User: What is the target, and where does the binder sit?

Advisor: The target is the UPF0311 protein GCM10017566_18300 from Amycolatopsis. The site is a surface of strands and adjoining loops, faced by two helices of a 73-residue minibinder. All structures and binding outcomes here are computed, not measured in experiments.

User: The target sequence is: MCVPPPRAGGSRRGGPLFPAPALEYVATVVVELGAPLDFGETPDGHHRVVPITGGTVDGPELSGAVQPGGADWQRVLPDGTTLVEARYTLELETTEPARLVAVTSTGLRTGPPDVLAALARDEEVDVATYYFRLCIRATTANATHGWLNTSLLVATAERTALQVRYDMHRMS

The starting binder, our first working design, is: GEEEYRRERDRLKNAISPSIIEIAKLGDAPELVESLRAEHRKAILGGATPEELQELLAKVEAALAEEEARSAQ

The predicted pose of the binder on its target:
Amino acid sequence: MCVPPPRAGGSRRGGPLFPAPALEYVATVVVELGAPLDFGETPDGHHRVVPITGGTVDGPELSGAVQPGGADWQRVLPDGTTLVEARYTLELETTEPARLVAVTSTGLRTGPPDVLAALARDEEVDVATYYFRLCIRATTANATHGWLNTSLLVATAERTALQVRYDMHRMS
Amino acid sequence: GEEEYRRERDRLKNAISPSIIEIAKLGDAPELVESLRAEHRKAILGGATPEELQELLAKVEAALAEEEARSAQ
Repeated sequence: MCVPPPRAGGSRRGGPLFPAPALEYVATVVVELGAPLDFGETPDGHHRVVPITGGTVDGPELSGAVQPGGADWQRVLPDGTTLVEARYTLELETTEPARLVAVTSTGLRTGPPDVLAALARDEEVDVATYYFRLCIRATTANATHGWLNTSLLVATAERTALQVRYDMHRMS
Repeated sequence: GEEEYRRERDRLKNAISPSIIEIAKLGDAPELVESLRAEHRKAILGGATPEELQELLAKVEAALAEEEARSAQ
């Protein structure tokens, strides 16, 4: 039981109805990137597509590799905030016949203008100086990892020149 | 124990990627980069031991050193 008992003397109005969701660490994912395909300014804003070229998945609940062939579809807002939307495939380290996981990731990266400018120049930037967060859904036919199909996942992420790294957690 | 083994495997799997990325940044060897990425992925999916991953790391680091030397000419 993770919910504290009601307070003596009655209930309080205006507070949460439920305990805050817990987060359980699943894996760290490293996504290797190719060179950005920059569309420039379109009628729908500044668009970029960043190819995904590989990567790793390492953790207590999930292990494997990132398959090449996915991409991150980005919108860069006027203040430098980048909206991310990625689709890619993981291949699990498993002896089971169903080895693939489809991943959909959405999120955003934002921070102070000088920090975002440094990231845009592919400079090393302390991850603590900006905000990069992901919401993740996944689907698989793998029996052992069927819990992915019914989980909402979130992550704190880091961006470098040719890599995104993120710590994925299951909301429980 | 098993926890130490898993941690060492994870450490080594993640130590290989930065060296491949450095080769990619040089821009001169895209086919080598693709081959090393494929080899890394195959090792992971095939359950490579820490010793096997260490051997791959050494191979990738040697490849990086060679590409850095070629680029400096």

Is I21S+R41E+L45I an upgrade for binding?

Advisor: No, it's a predicted downgrade, with no reliable pose. Originally, I21 rests against target L162 and Q163, R41 against target A65 and P68, and L45 against target G64, A65 and E91. All three patches change together, so no single mutation takes the blame.

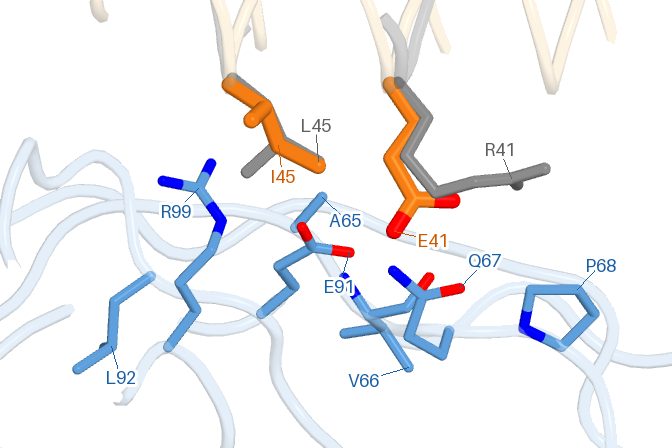
R41E+L45I overlaid on the earlier pose near target A65, P68 and E91, with old side chains gray, new ones orange and target residues blue. Dashes in these pictures mark polar contacts in a single prediction; only those that persist from model to model count as bonds in the text.

User: True or false: R41V would boost affinity.

Advisor: False; predicted affinity falls, and the binder's placement becomes uncertain. Valine is probably too short to reach target A65 and P68 as arginine does.

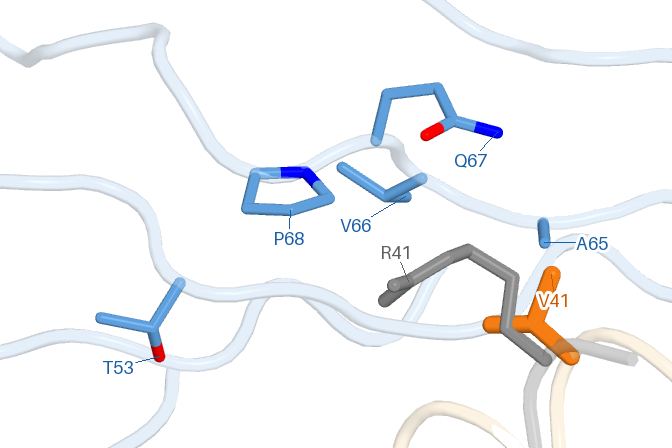
R41V near target A65, Q67 and P68.

User: Would the N14S design lose grip?

Advisor: No, its modelled grip stays about the same. N14, on helix 1, hydrogen-bonds to target T56 and D58, whereas serine only grazes the latter. Those bonds apparently add little. The working design keeps N14.

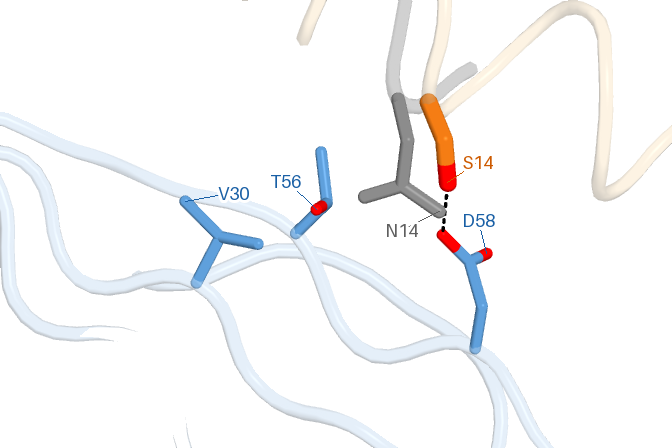
N14S near target V30, T56 and D58.

User: Does R6L+D10H+I44Y make the binder less sticky?

Advisor: Yes, it's predicted to be less sticky, with no dependable pose. R6 has no steady contact, D10 lies against target D58, and I44 covers target T56 and G64. Tyrosine may crowd that patch, but its effect isn't isolated.

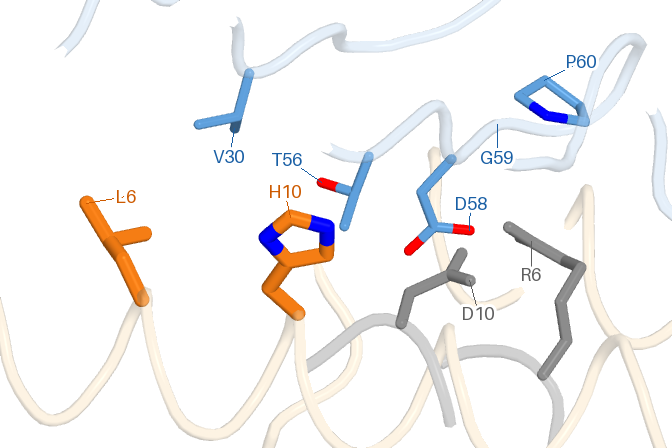
R6L+D10H near target T56, D58 and G59.

User: What affinity change is expected for I44H?

Advisor: A predicted decrease, without a settled pose. Glycine has no side chain, so target G64 likely offers a shallow surface that suits helix 2's nonpolar isoleucine better than a polar ring.

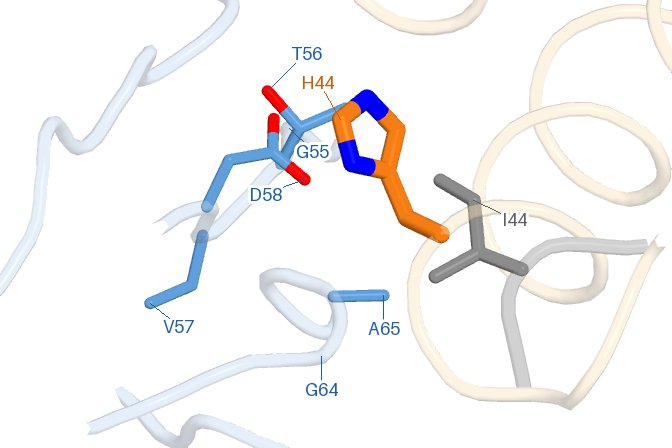
I44H overlaid on the earlier pose near target T56 and G64.

User: Is R41L an upgrade?

Advisor: No, it's a computed downgrade, and its contacts can't be assigned. Leucine is longer than valine yet also fails to replace arginine against target A65 and P68, suggesting that hydrophobicity alone isn't enough.

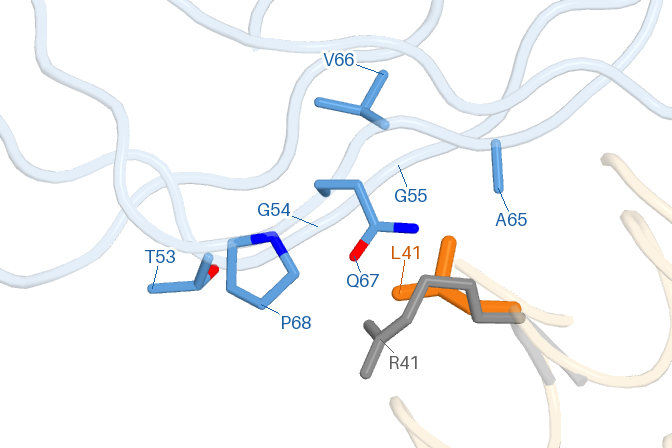
R41L overlaid on the earlier pose near target A65 and P68.

User: True or false: I21V+A24F+R41K would raise affinity.

Advisor: False; modelled affinity drops, leaving the pose uncertain. The design shortens I21 and enlarges A24, both beside target L162, while replacing arginine at target P68. Keeping that positive charge doesn't save this combination, though lysine alone is untested.

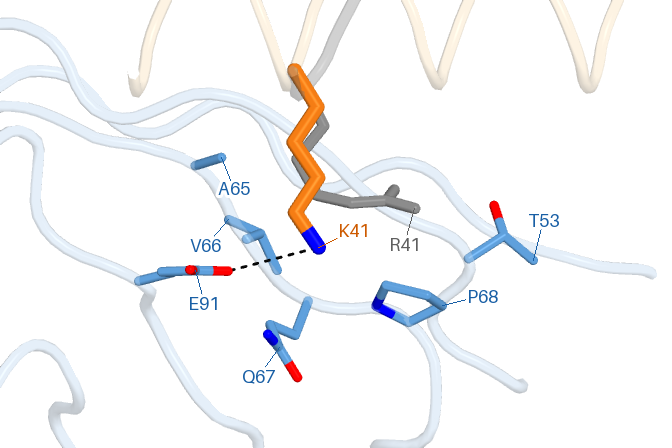
R41K near target A65, P68 and E91.

User: Would L45H loosen the grip?

Advisor: Yes, the predicted grip loosens, and no clear pose emerges. Leucine lies across target G64, A65 and E91, and a flat, more polar histidine probably fits there less well.

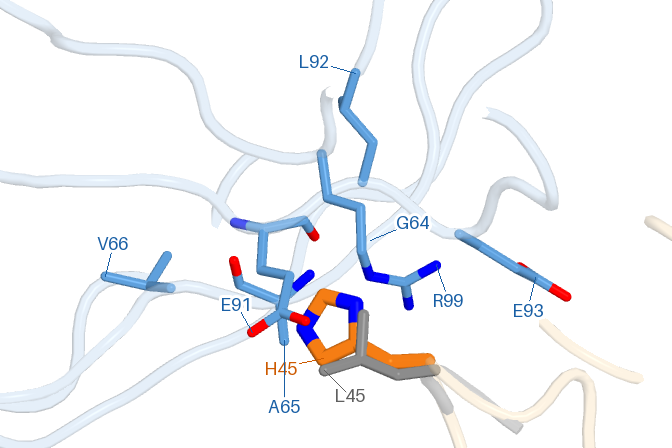
L45H overlaid on the earlier pose near target G64, A65 and E91.

User: With S17P+I44E+L45Y, is the binder less sticky?

Advisor: Yes, in the prediction, which can't place it reliably. The mutations remove the hydroxyl that bonds to target E32 and replace both nonpolar side chains over target G64. Proline may also distort helix 1; these effects can't be separated.

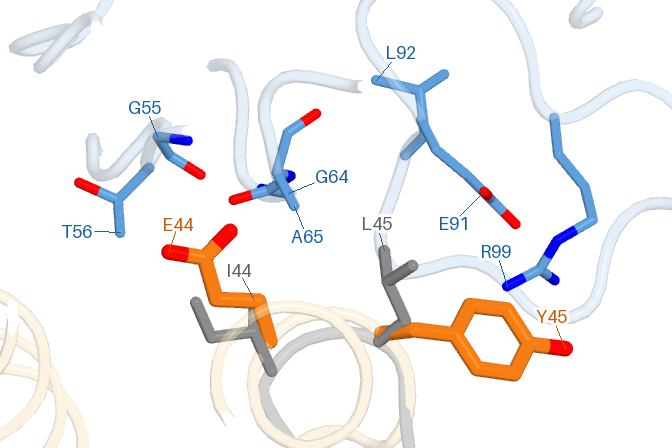
I44E+L45Y overlaid on the earlier pose near target T56, G64 and E91.

User: How should affinity change with D10G+I21V+R41P?

Advisor: It's expected to decrease. The original residues touch target D58, Q163 and P68, respectively, but the new contacts are unresolved. Glycine and proline both tend to destabilize helices, which may contribute.

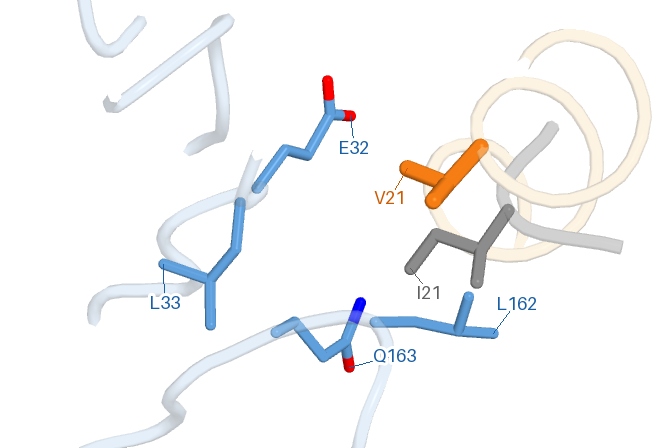
I21V near target L162 and Q163.

User: Does R37N+R41I+G47R upgrade the working design?

Advisor: No, predicted binding worsens, with no trustworthy pose. Asparagine can't reproduce R37's salt bridge to target E32. However, R41 changes too, as does G47, a loop residue skimming target E93, so the cause is unclear.

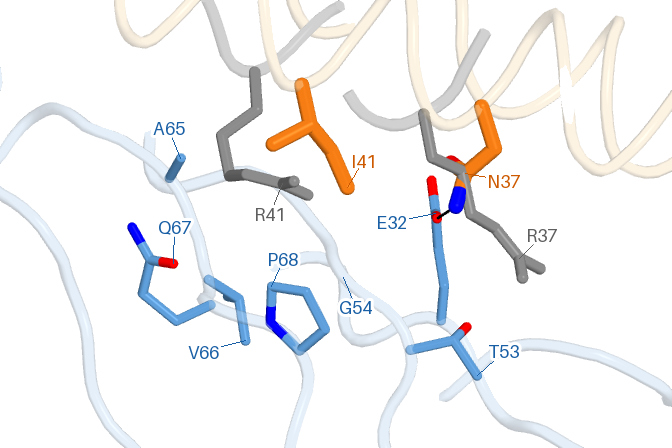
R37N+R41I near target E32, T53 and P68.

User: True or false: K13A would boost affinity.

Advisor: False; computed affinity goes down, and the pose is in doubt. K13 reaches from helix 1 to form salt bridges with target D58 and E93. Alanine can form neither, which likely explains the loss.

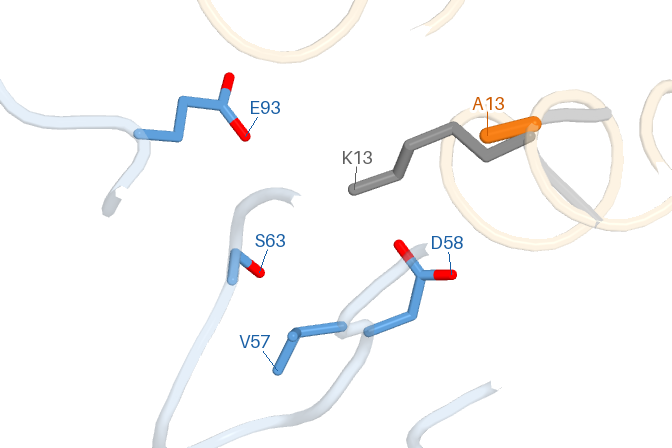
K13A overlaid on the earlier pose near target D58 and E93.

User: Would the D10K design lose grip?

Advisor: No, its predicted grip tightens. D10 puts a negative charge beside target D58; lysine keeps the contact and presumably relieves the repulsion, although no salt bridge appears. Elsewhere, R41 gains contact with target Q67, and N14 loses its hydrogen bond to target T56. D10K enters the working design.

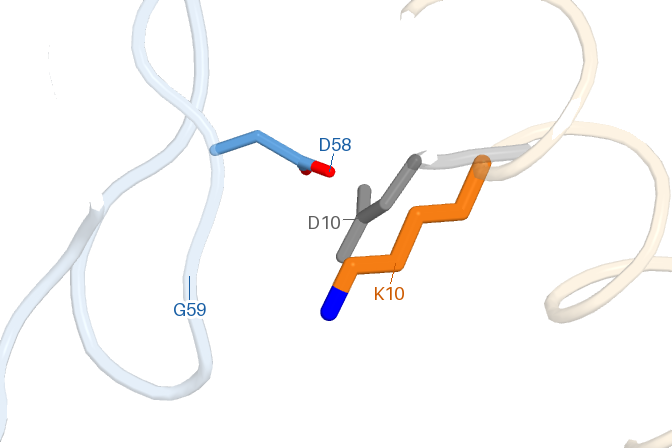
D10K near target D58 and G59.

User: Does adding R37W make the binder less sticky?

Advisor: Yes, it's modelled as less sticky, with uncertain placement. R37, on helix 2, pairs with target E32 and hydrogen-bonds to target T53. Bulky, uncharged tryptophan can't supply that salt bridge and probably suits this polar spot poorly.

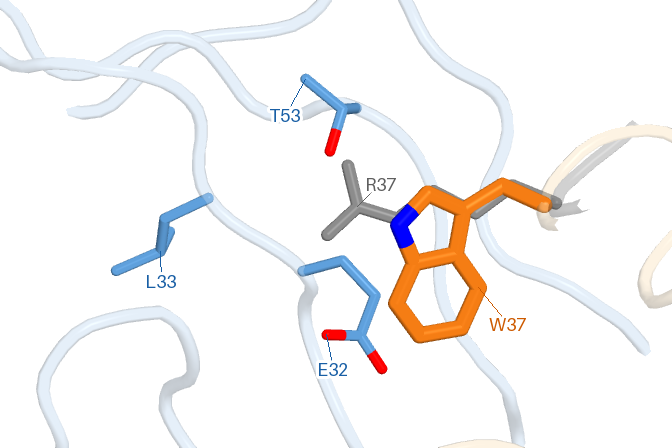
R37W near target E32 and T53.

User: What is the expected affinity change for N14M?

Advisor: A large predicted increase. N14 now only brushes target T56 and D58, while methionine nestles against both and reaches target T28 and V30. Its flexible, nonpolar chain plausibly covers strand surface that asparagine leaves exposed. K10 also gains a hydrogen bond to target Y25, and K13 settles against target D58. The working design becomes D10K+N14M.

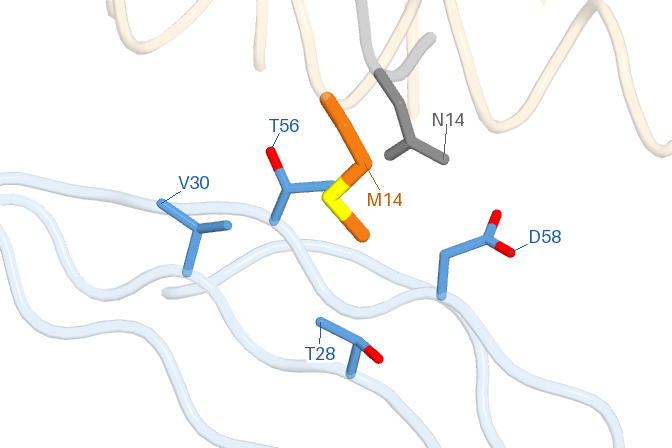
N14M near target T28, V30, T56 and D58.

User: Is I21T an upgrade over that?

Advisor: No, it's a sideways move in predicted binding. Threonine keeps isoleucine's contact with target L162 and trades packing against target Q163 for a hydrogen bond, apparently an even exchange. I21 stays.

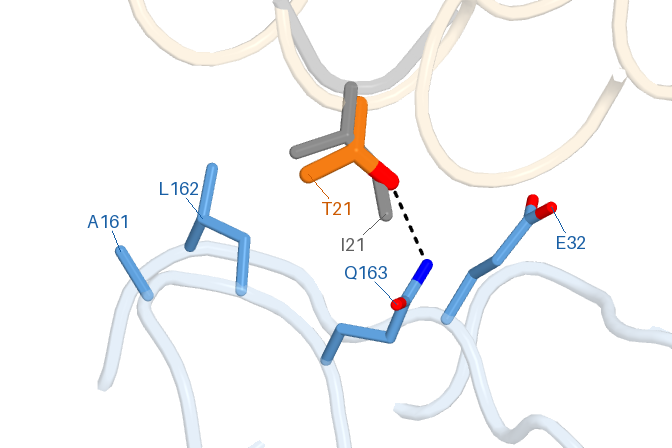
I21T near target L162 and Q163.

User: True or false: K10R+I20L+E55A would boost affinity.

Advisor: True, predicted affinity rises. Arginine keeps lysine's contacts with target Y25 and D58, adding a salt bridge to that aspartate and hydrogen bonds to its backbone and to target T28. Binder I44 also gains contact with target A65.

Binder position 20 goes from no steady contact to grazing target E32, and position 55, on helix 3, has none before or after. Arginine's broad, hydrogen-donating tip is therefore the likeliest contributor, but no design isolates it. All three mutations carry forward.

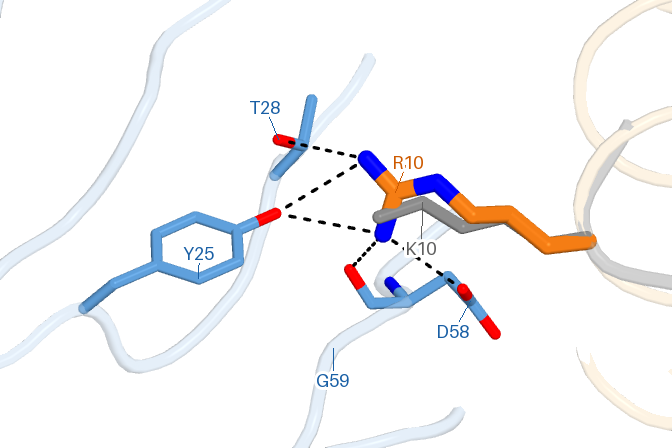
K10R near target Y25, T28 and D58.

User: Which design is best overall?

Advisor: Relative to the start, it is D10R+N14M+I20L+E55A, with far better predicted binding and a confidently modelled interface.

Its sequence is: GEEEYRRERRRLKMAISPSLIEIAKLGDAPELVESLRAEHRKAILGGATPEELQALLAKVEAALAEEEARSAQ

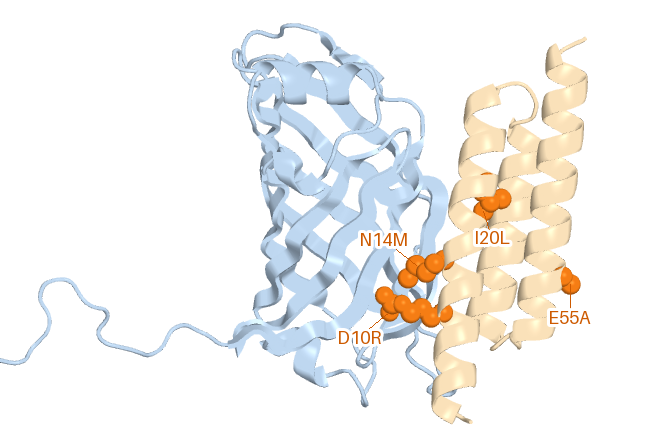
The final complex, with the target pale blue, the binder pale orange and the side chains of D10R+N14M+I20L+E55A as orange spheres.

User: What does this target want from a binder?

Advisor: The predictions favor positive side chains facing its acidic residues: binder R10 and K13 at target D58, R9 at target E93, and R37 at target E32. They also favor nonpolar packing, with methionine at binder position 14 against target T28, and I44 and L45 over target G64 and A65.

At binder position 41, arginine lies along target A65, Q67 and P68 and outperforms valine or leucine. Position 21 accepts isoleucine or threonine. S17 hydrogen-bonds to target E32, and K25 rests on target A161 and L162, though neither these nor R9 is tested alone.

The predictions argue against an acidic side chain beside target D58, losing the salt bridges of binder K13 or R37, and histidine at binder positions 44 or 45. Proline in the binding helices also looks risky, though it appears only alongside other mutations.